Designing a minibinder for a Flammeovirga DUF4911 protein

The target is a DUF4911 domain-containing protein from Flammeovirga.

Target sequence: MSIYHSLFDLMLGKWMLFHNKNYPSGKILKITTAWIDYLNTYQLSITIQQTEQESTLVRIPLEYDSEDYYIKLLRGSLGVLFDSKEELDEELVSQH

Starting binder sequence: MSPRKQRVLELLVKGMTGVARASYRGSNAGMIRVLEETEAEFKPVTLKYARLVKKLIDIVKGTPLNNAEMHEVIVDYMVELLKKLFAE

Folding the sequences together gives this model.
């Protein structure tokens, strides 16, 4: 069993605020990785639910050590994870 | 994965995400508080990891670090704990 599935399972349902503001904030519904031949690297794919009716697939190509890509979420290098929508919303308001 | 190993993984992930949140808010004290909670949660599960987290707490309390420096020290250490868990 891939330990990476266990890591991603623990992050599902968390509320993500990306450092890159071109990416939407919201609830993590799914995290996958895949090798992308034309990019010659791994791509991290995160499905973000912005509202009950809207979700977006965020694709992040990994430009260096592929063994660390699943840890990037834990390091906070891609963004910050909140336990609830209320916490994310409070942070978004404070950044206004 | 054994229930014990799974619980260690859960505590490491909880601790890392909590530290990242405290760092994002600019709170060195918040990061240390998360580590203290993590150590306490490890004690009934495995003294080995509780002691490793205690060593980390002692390091960051004993070293004058700004917010970004403290977060980096903590994250690098906890990533090594995560790698150690995966090697077991």

All structures and binding effects described here are computed predictions, not experimental measurements.

1. What happens on changing the starting binder's glutamine 6 to arginine? Gln6, in helix 1, only grazes target Ser6 and Leu10. Result: Predicted binding is essentially unchanged, and the starting design remains the current lead. Arg6 finds no lasting partner on the target.

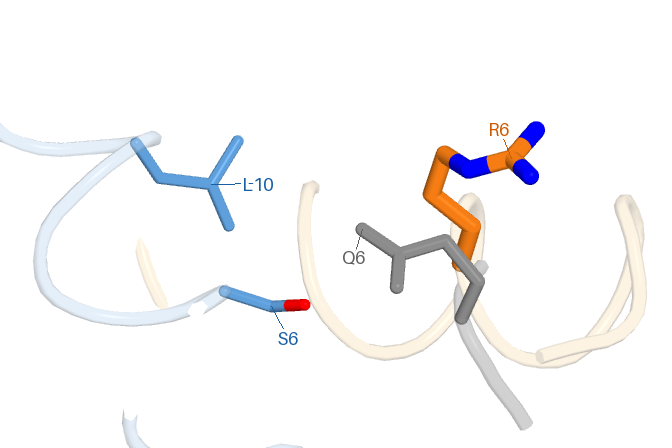
Glutamine 6 (gray) to arginine (orange), with target Ser6 and Leu10 in blue. The close-ups each come from a single predicted structure, whose polar contacts are dashed; the text counts only contacts that most of the models share.

2. What about a shorter side chain at that lightly touching position, glutamine 6 to serine? Result: Predicted affinity holds about level, and the change is not kept. Ser6 makes no stable contact, suggesting that Gln6 contributes little here.

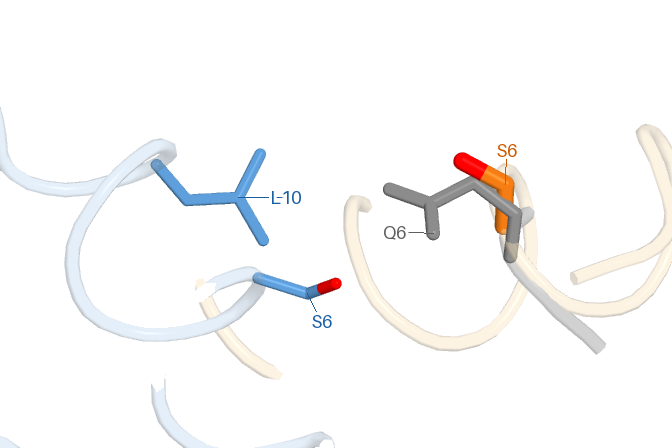
Glutamine 6 to serine, beside target Ser6 and Leu10.

3. How does the binder respond to changing methionine 16 to arginine? Met16, in helix 1, rests against target Leu74. Result: The modelled interface deteriorates sharply, so Met16 stays. The binder can no longer be placed reliably, probably because a charge is poorly suited to this nonpolar contact.

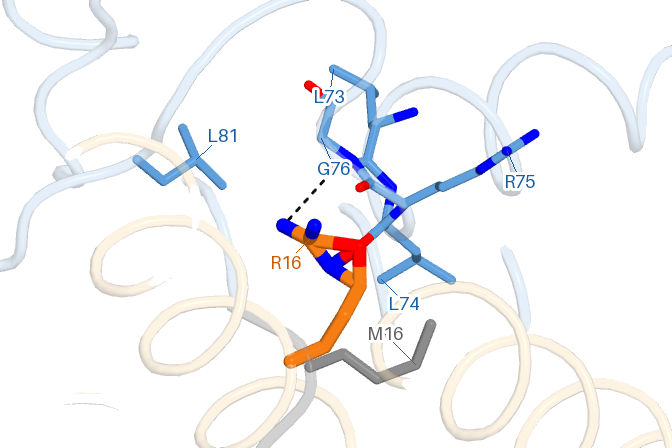
Methionine 16 to arginine, with target Leu73, Leu74, Arg75, Gly76 and Leu81.

4. How does methionine 16 to isoleucine fare against the same target Leu74? Result: Predicted binding is about the same, and the current lead stands. Ile16 keeps that contact, although binder Leu9 loses touch with target Ser6. Hydrophobic character seems to matter more than exact shape here.

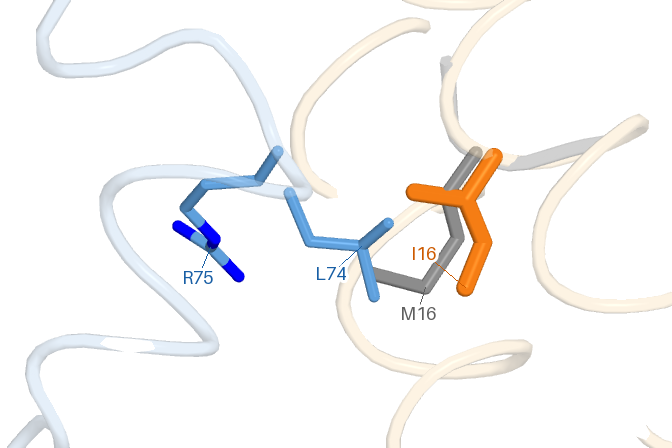
Methionine 16 to isoleucine, near target Leu74 and Arg75.

5. What follows from changing histidine 71 to tyrosine? His71, in binder helix 4, hydrogen-bonds to the backbone of target Arg75. Result: Predicted affinity decreases, and His71 is retained. Tyr71 also bonds to that backbone, so the contacts do not explain the loss.

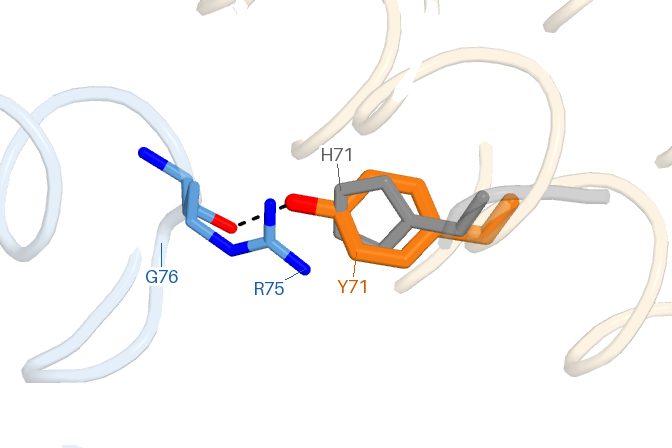
Histidine 71 to tyrosine, with target Arg75 and Gly76.

6. What is the effect of tyrosine 24 to aspartate? Tyr24, in binder helix 1, lies against target Leu17, His19, Val80 and Glu91 and hydrogen-bonds to Gln95. Result: Predicted binding is greatly reduced, and the change is dropped. No dependable binding arrangement emerges. A short, charged side chain probably cannot replace the ring's broad packing.

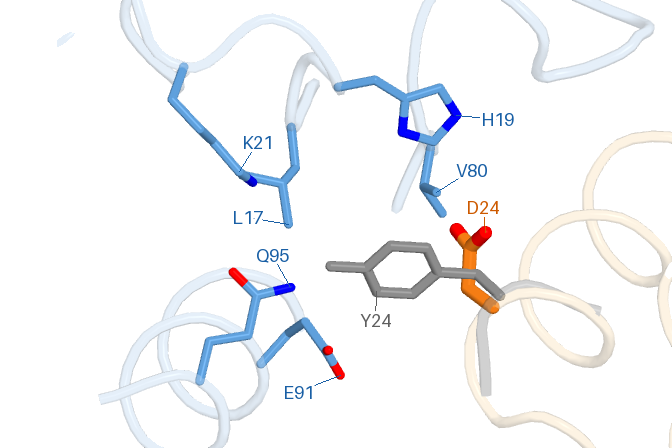
Tyrosine 24 to aspartate, overlaid on the current lead's pose, with target Leu17, His19, Val80, Glu91 and Gln95.

7. Does changing leucine 9 to glutamine matter? Leu9, in binder helix 1, contacts target Ser6, Leu7 and Leu10. Result: The design is roughly equal by the score, so Leu9 stays. Gln9 still meets both target leucines and hydrogen-bonds to Ser6, which may offset its lower hydrophobicity.

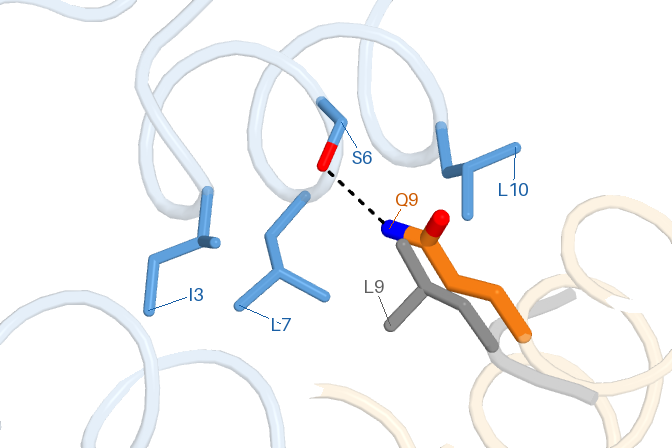
Leucine 9 to glutamine, with target Ile3, Ser6, Leu7 and Leu10.

8. What comes of changing leucine 82 to glycine? Leu82, in binder helix 4, sits against target Leu7. Result: The modelled interface deteriorates, and the current lead stands. Gly82 merely brushes target Ile3. Removing the side chain likely costs hydrophobic packing and may loosen the helix.

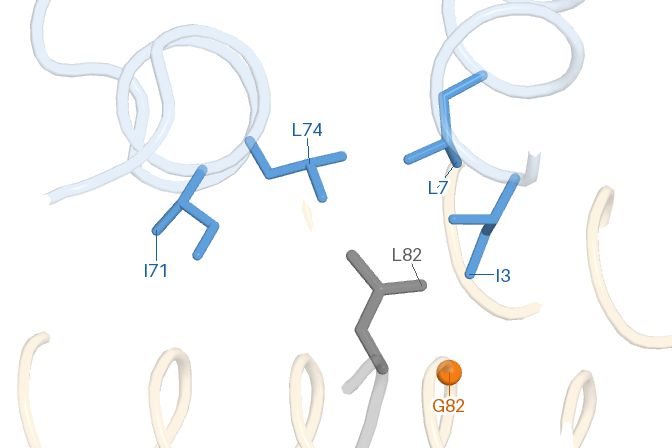
Leucine 82 to glycine, with target Ile3, Leu7, Ile71 and Leu74.

9. How does glutamine 6 to alanine compare, given Gln6's glancing contact with target Ser6 and Leu10? Result: Predicted binding is effectively unchanged, and Gln6 remains. Ala6 has no persistent contact, and binder Leu9 loses its contact with target Ser6. Position 6 appears tolerant of both size and charge.

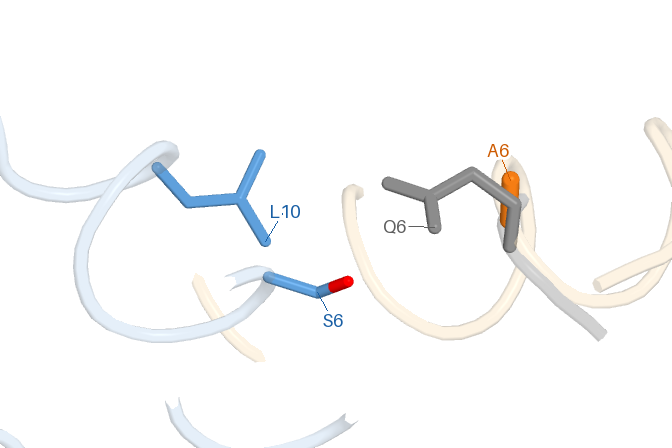
Glutamine 6 to alanine, beside target Ser6 and Leu10.

10. What does leucine 82 to lysine do where the binder meets target Leu7? Result: Predicted affinity decreases steeply, and Leu82 is kept. The binder's placement becomes uncertain. Together with the glycine design, this suggests that the site needs nonpolar bulk and accepts a charge even less than a gap.

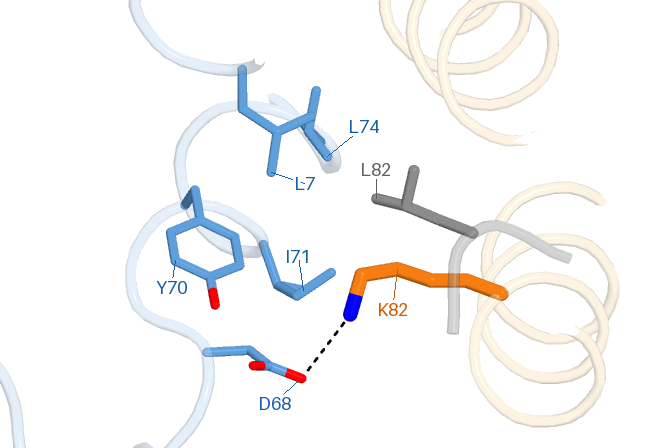
Leucine 82 to lysine, with target Leu7, Asp68, Tyr70, Ile71 and Leu74.

11. What about the neighboring change, lysine 83 to asparagine? Binder Lys83 has no regular contact with the target. Result: Predicted affinity is about the same, and the change is not carried forward. Asn83 is likewise unengaged. Binder Tyr24 gains a hydrogen bond to target Glu91, without evident benefit.

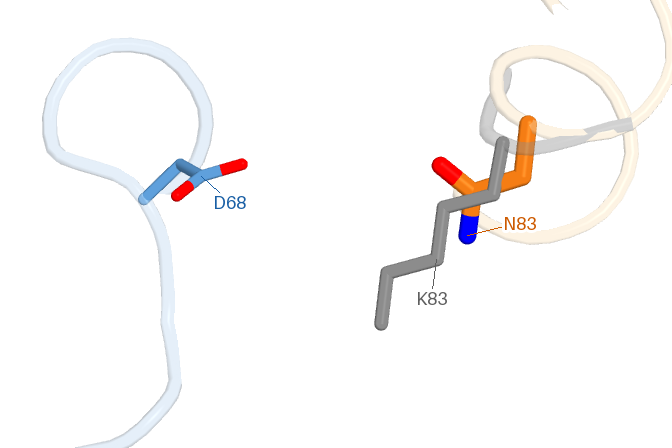
Lysine 83 to asparagine, with target Asp68.

12. What happens with a charge reversal, arginine 25 to glutamate? Arg25, in binder helix 1, lightly touches target Phe82 and Glu91. Result: The design is inferior by the score and is set aside. Glu25 makes no stable contact. Binder Arg21 trades its bonds to target Asp83 and the Leu81 backbone for a salt bridge with Glu87, while binder Tyr24 gains a hydrogen bond to target Glu91. Repulsion from this acidic patch may drive the rearrangement.

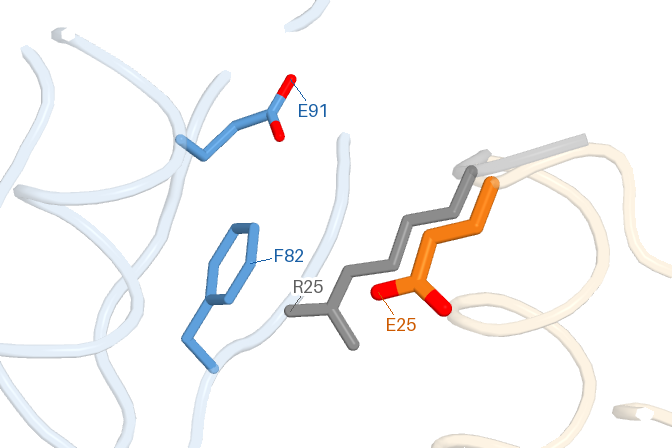
Arginine 25 to glutamate, near target Phe82 and Glu91.

13. How does valine 75 to glutamine fare? Val75, in binder helix 4, leans on target Arg75. Result: Predicted binding is improved, and this design becomes the current lead. Gln75 preserves the packing, and binder Glu72 gains a salt bridge to target Arg75. A longer, polar neighbor may help settle that arginine among the binder's acidic residues.

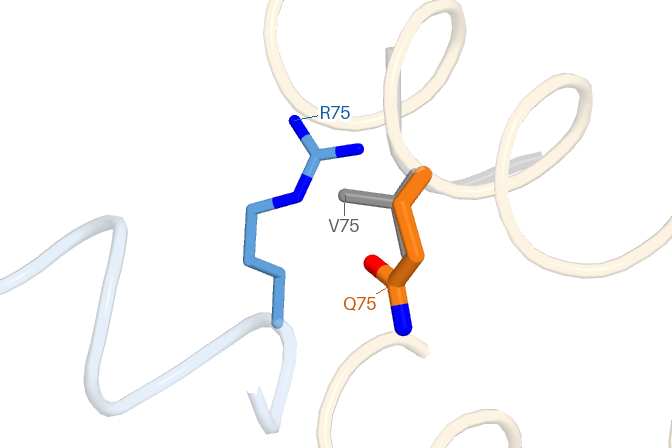
Valine 75 to glutamine, beside target Arg75.

14. With Gln75 in place, what does arginine 21 to phenylalanine do? Arg21, in binder helix 1, lies along target Val80, Leu81 and Phe82, hydrogen-bonds to the Leu81 backbone and forms a salt bridge with Asp83. Result: The modelled interface deteriorates severely, so Arg21 stays. The binder docks differently, with Phe21 against target Glu67. The ring can supply neither polar bond, which probably removes an anchor.

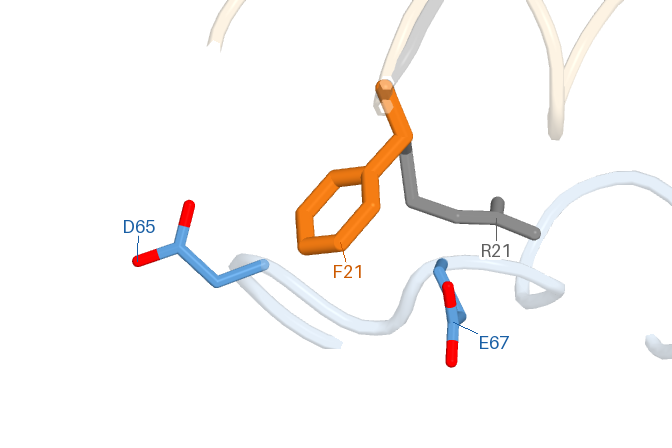
Arginine 21 to phenylalanine, with the earlier binder overlaid on this design's pose, near target Asp65 and Glu67.

15. What follows from changing valine 13 to phenylalanine? Val13, in binder helix 1, touches target Leu10 and Leu74. Result: Predicted affinity increases, and Phe13 joins Gln75 in the current lead. The ring keeps both contacts and also reaches target Met11 and Lys14, probably filling space that valine leaves open.

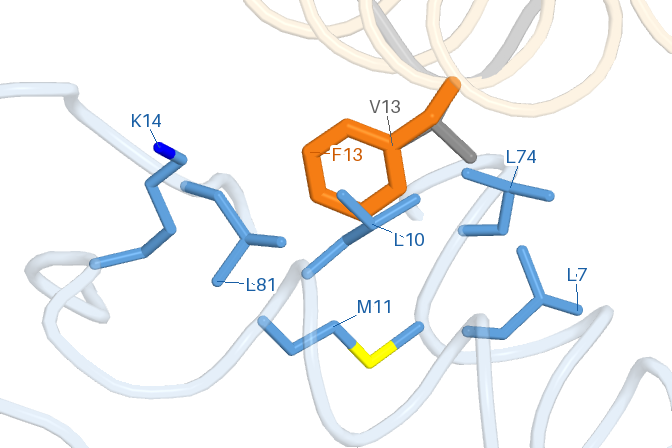
Valine 13 to phenylalanine, with target Leu10, Met11, Lys14 and Leu74.

16. What is the effect of aspartate 76 to tryptophan? Asp76, in binder helix 4, forms a salt bridge with target Arg75. Result: Predicted binding is reduced, and Asp76 is retained. Trp76 finds no steady partner, so the likely cost is a charge pair lost with nothing in return.

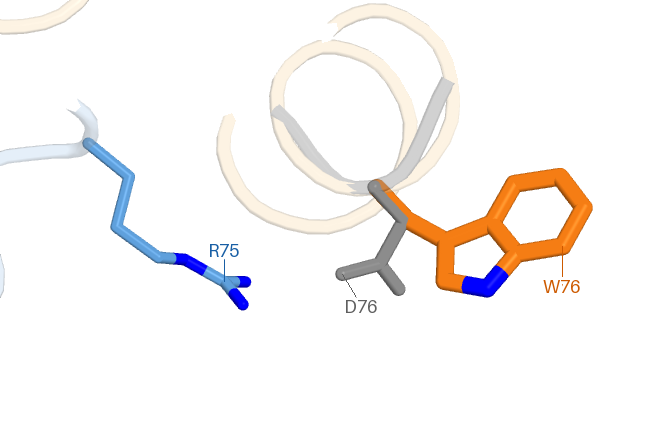
Aspartate 76 to tryptophan, beside target Arg75.

17. How does phenylalanine 86 to isoleucine compare? Phe86, in binder helix 4, rests on target Ile3. Result: The modelled interface improves, and Ile86 enters the current lead. It contacts target Ile3, Tyr4 and Tyr70. Binder Leu82 now meets target Tyr70 too, and binder Gln6 hydrogen-bonds to target Ser6. The smaller, branched side chain may let this end of the binder seat more closely.

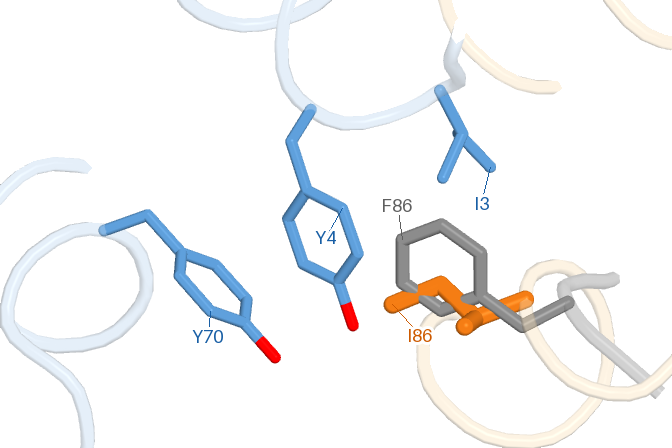
Phenylalanine 86 to isoleucine, with target Ile3, Tyr4 and Tyr70.

The best design combines valine 13 to phenylalanine, valine 75 to glutamine and phenylalanine 86 to isoleucine. By the score, its predicted binding is far superior to that of the starting design.

Final binder sequence: MSPRKQRVLELLFKGMTGVARASYRGSNAGMIRVLEETEAEFKPVTLKYARLVKKLIDIVKGTPLNNAEMHEVIQDYMVELLKKLIAE

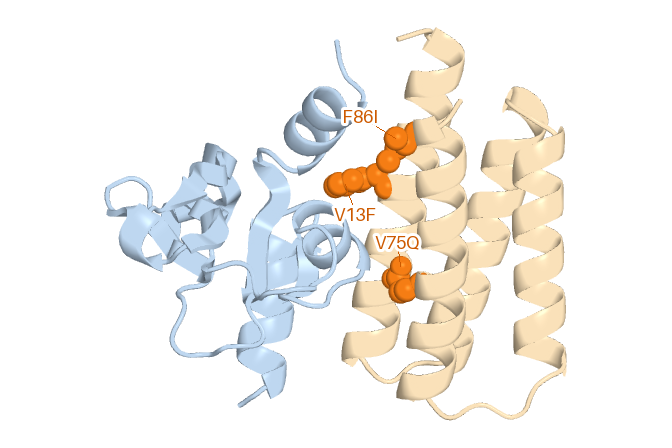
The final complex, with the target pale blue, the binder pale orange and the changed side chains as orange spheres.

Against this target, the predictions favor nonpolar side chains from binder helices 1 and 4 covering the hydrophobic face of the target's helices. That means phenylalanine at 13 against target Leu10, Met11 and Leu74, methionine or isoleucine at 16 against target Leu74, and leucine at 82 with isoleucine at 86 near target Tyr70. Fit seems to count more than size, since position 13 benefits from a larger residue and 86 from a smaller one.

Along the target's strands, the predictions favor binder Arg21 and Tyr24, which combine packing with polar bonds, and Arg25, which pairs with target Glu91 in the final model. Around target Arg75 they favor a polar binder cluster: His71 bonding to its backbone, Gln75 alongside it, and Glu72 and Asp76 balancing its charge.

Binder positions 6, 9 and 83 tolerate the changes tried in the starting design. The predictions disfavor positive charge at 16 or 82, glycine at 82, acidic residues at 24 or 25, tyrosine at 71, and aromatic rings in place of the salt-bridging residues at 21 and 76.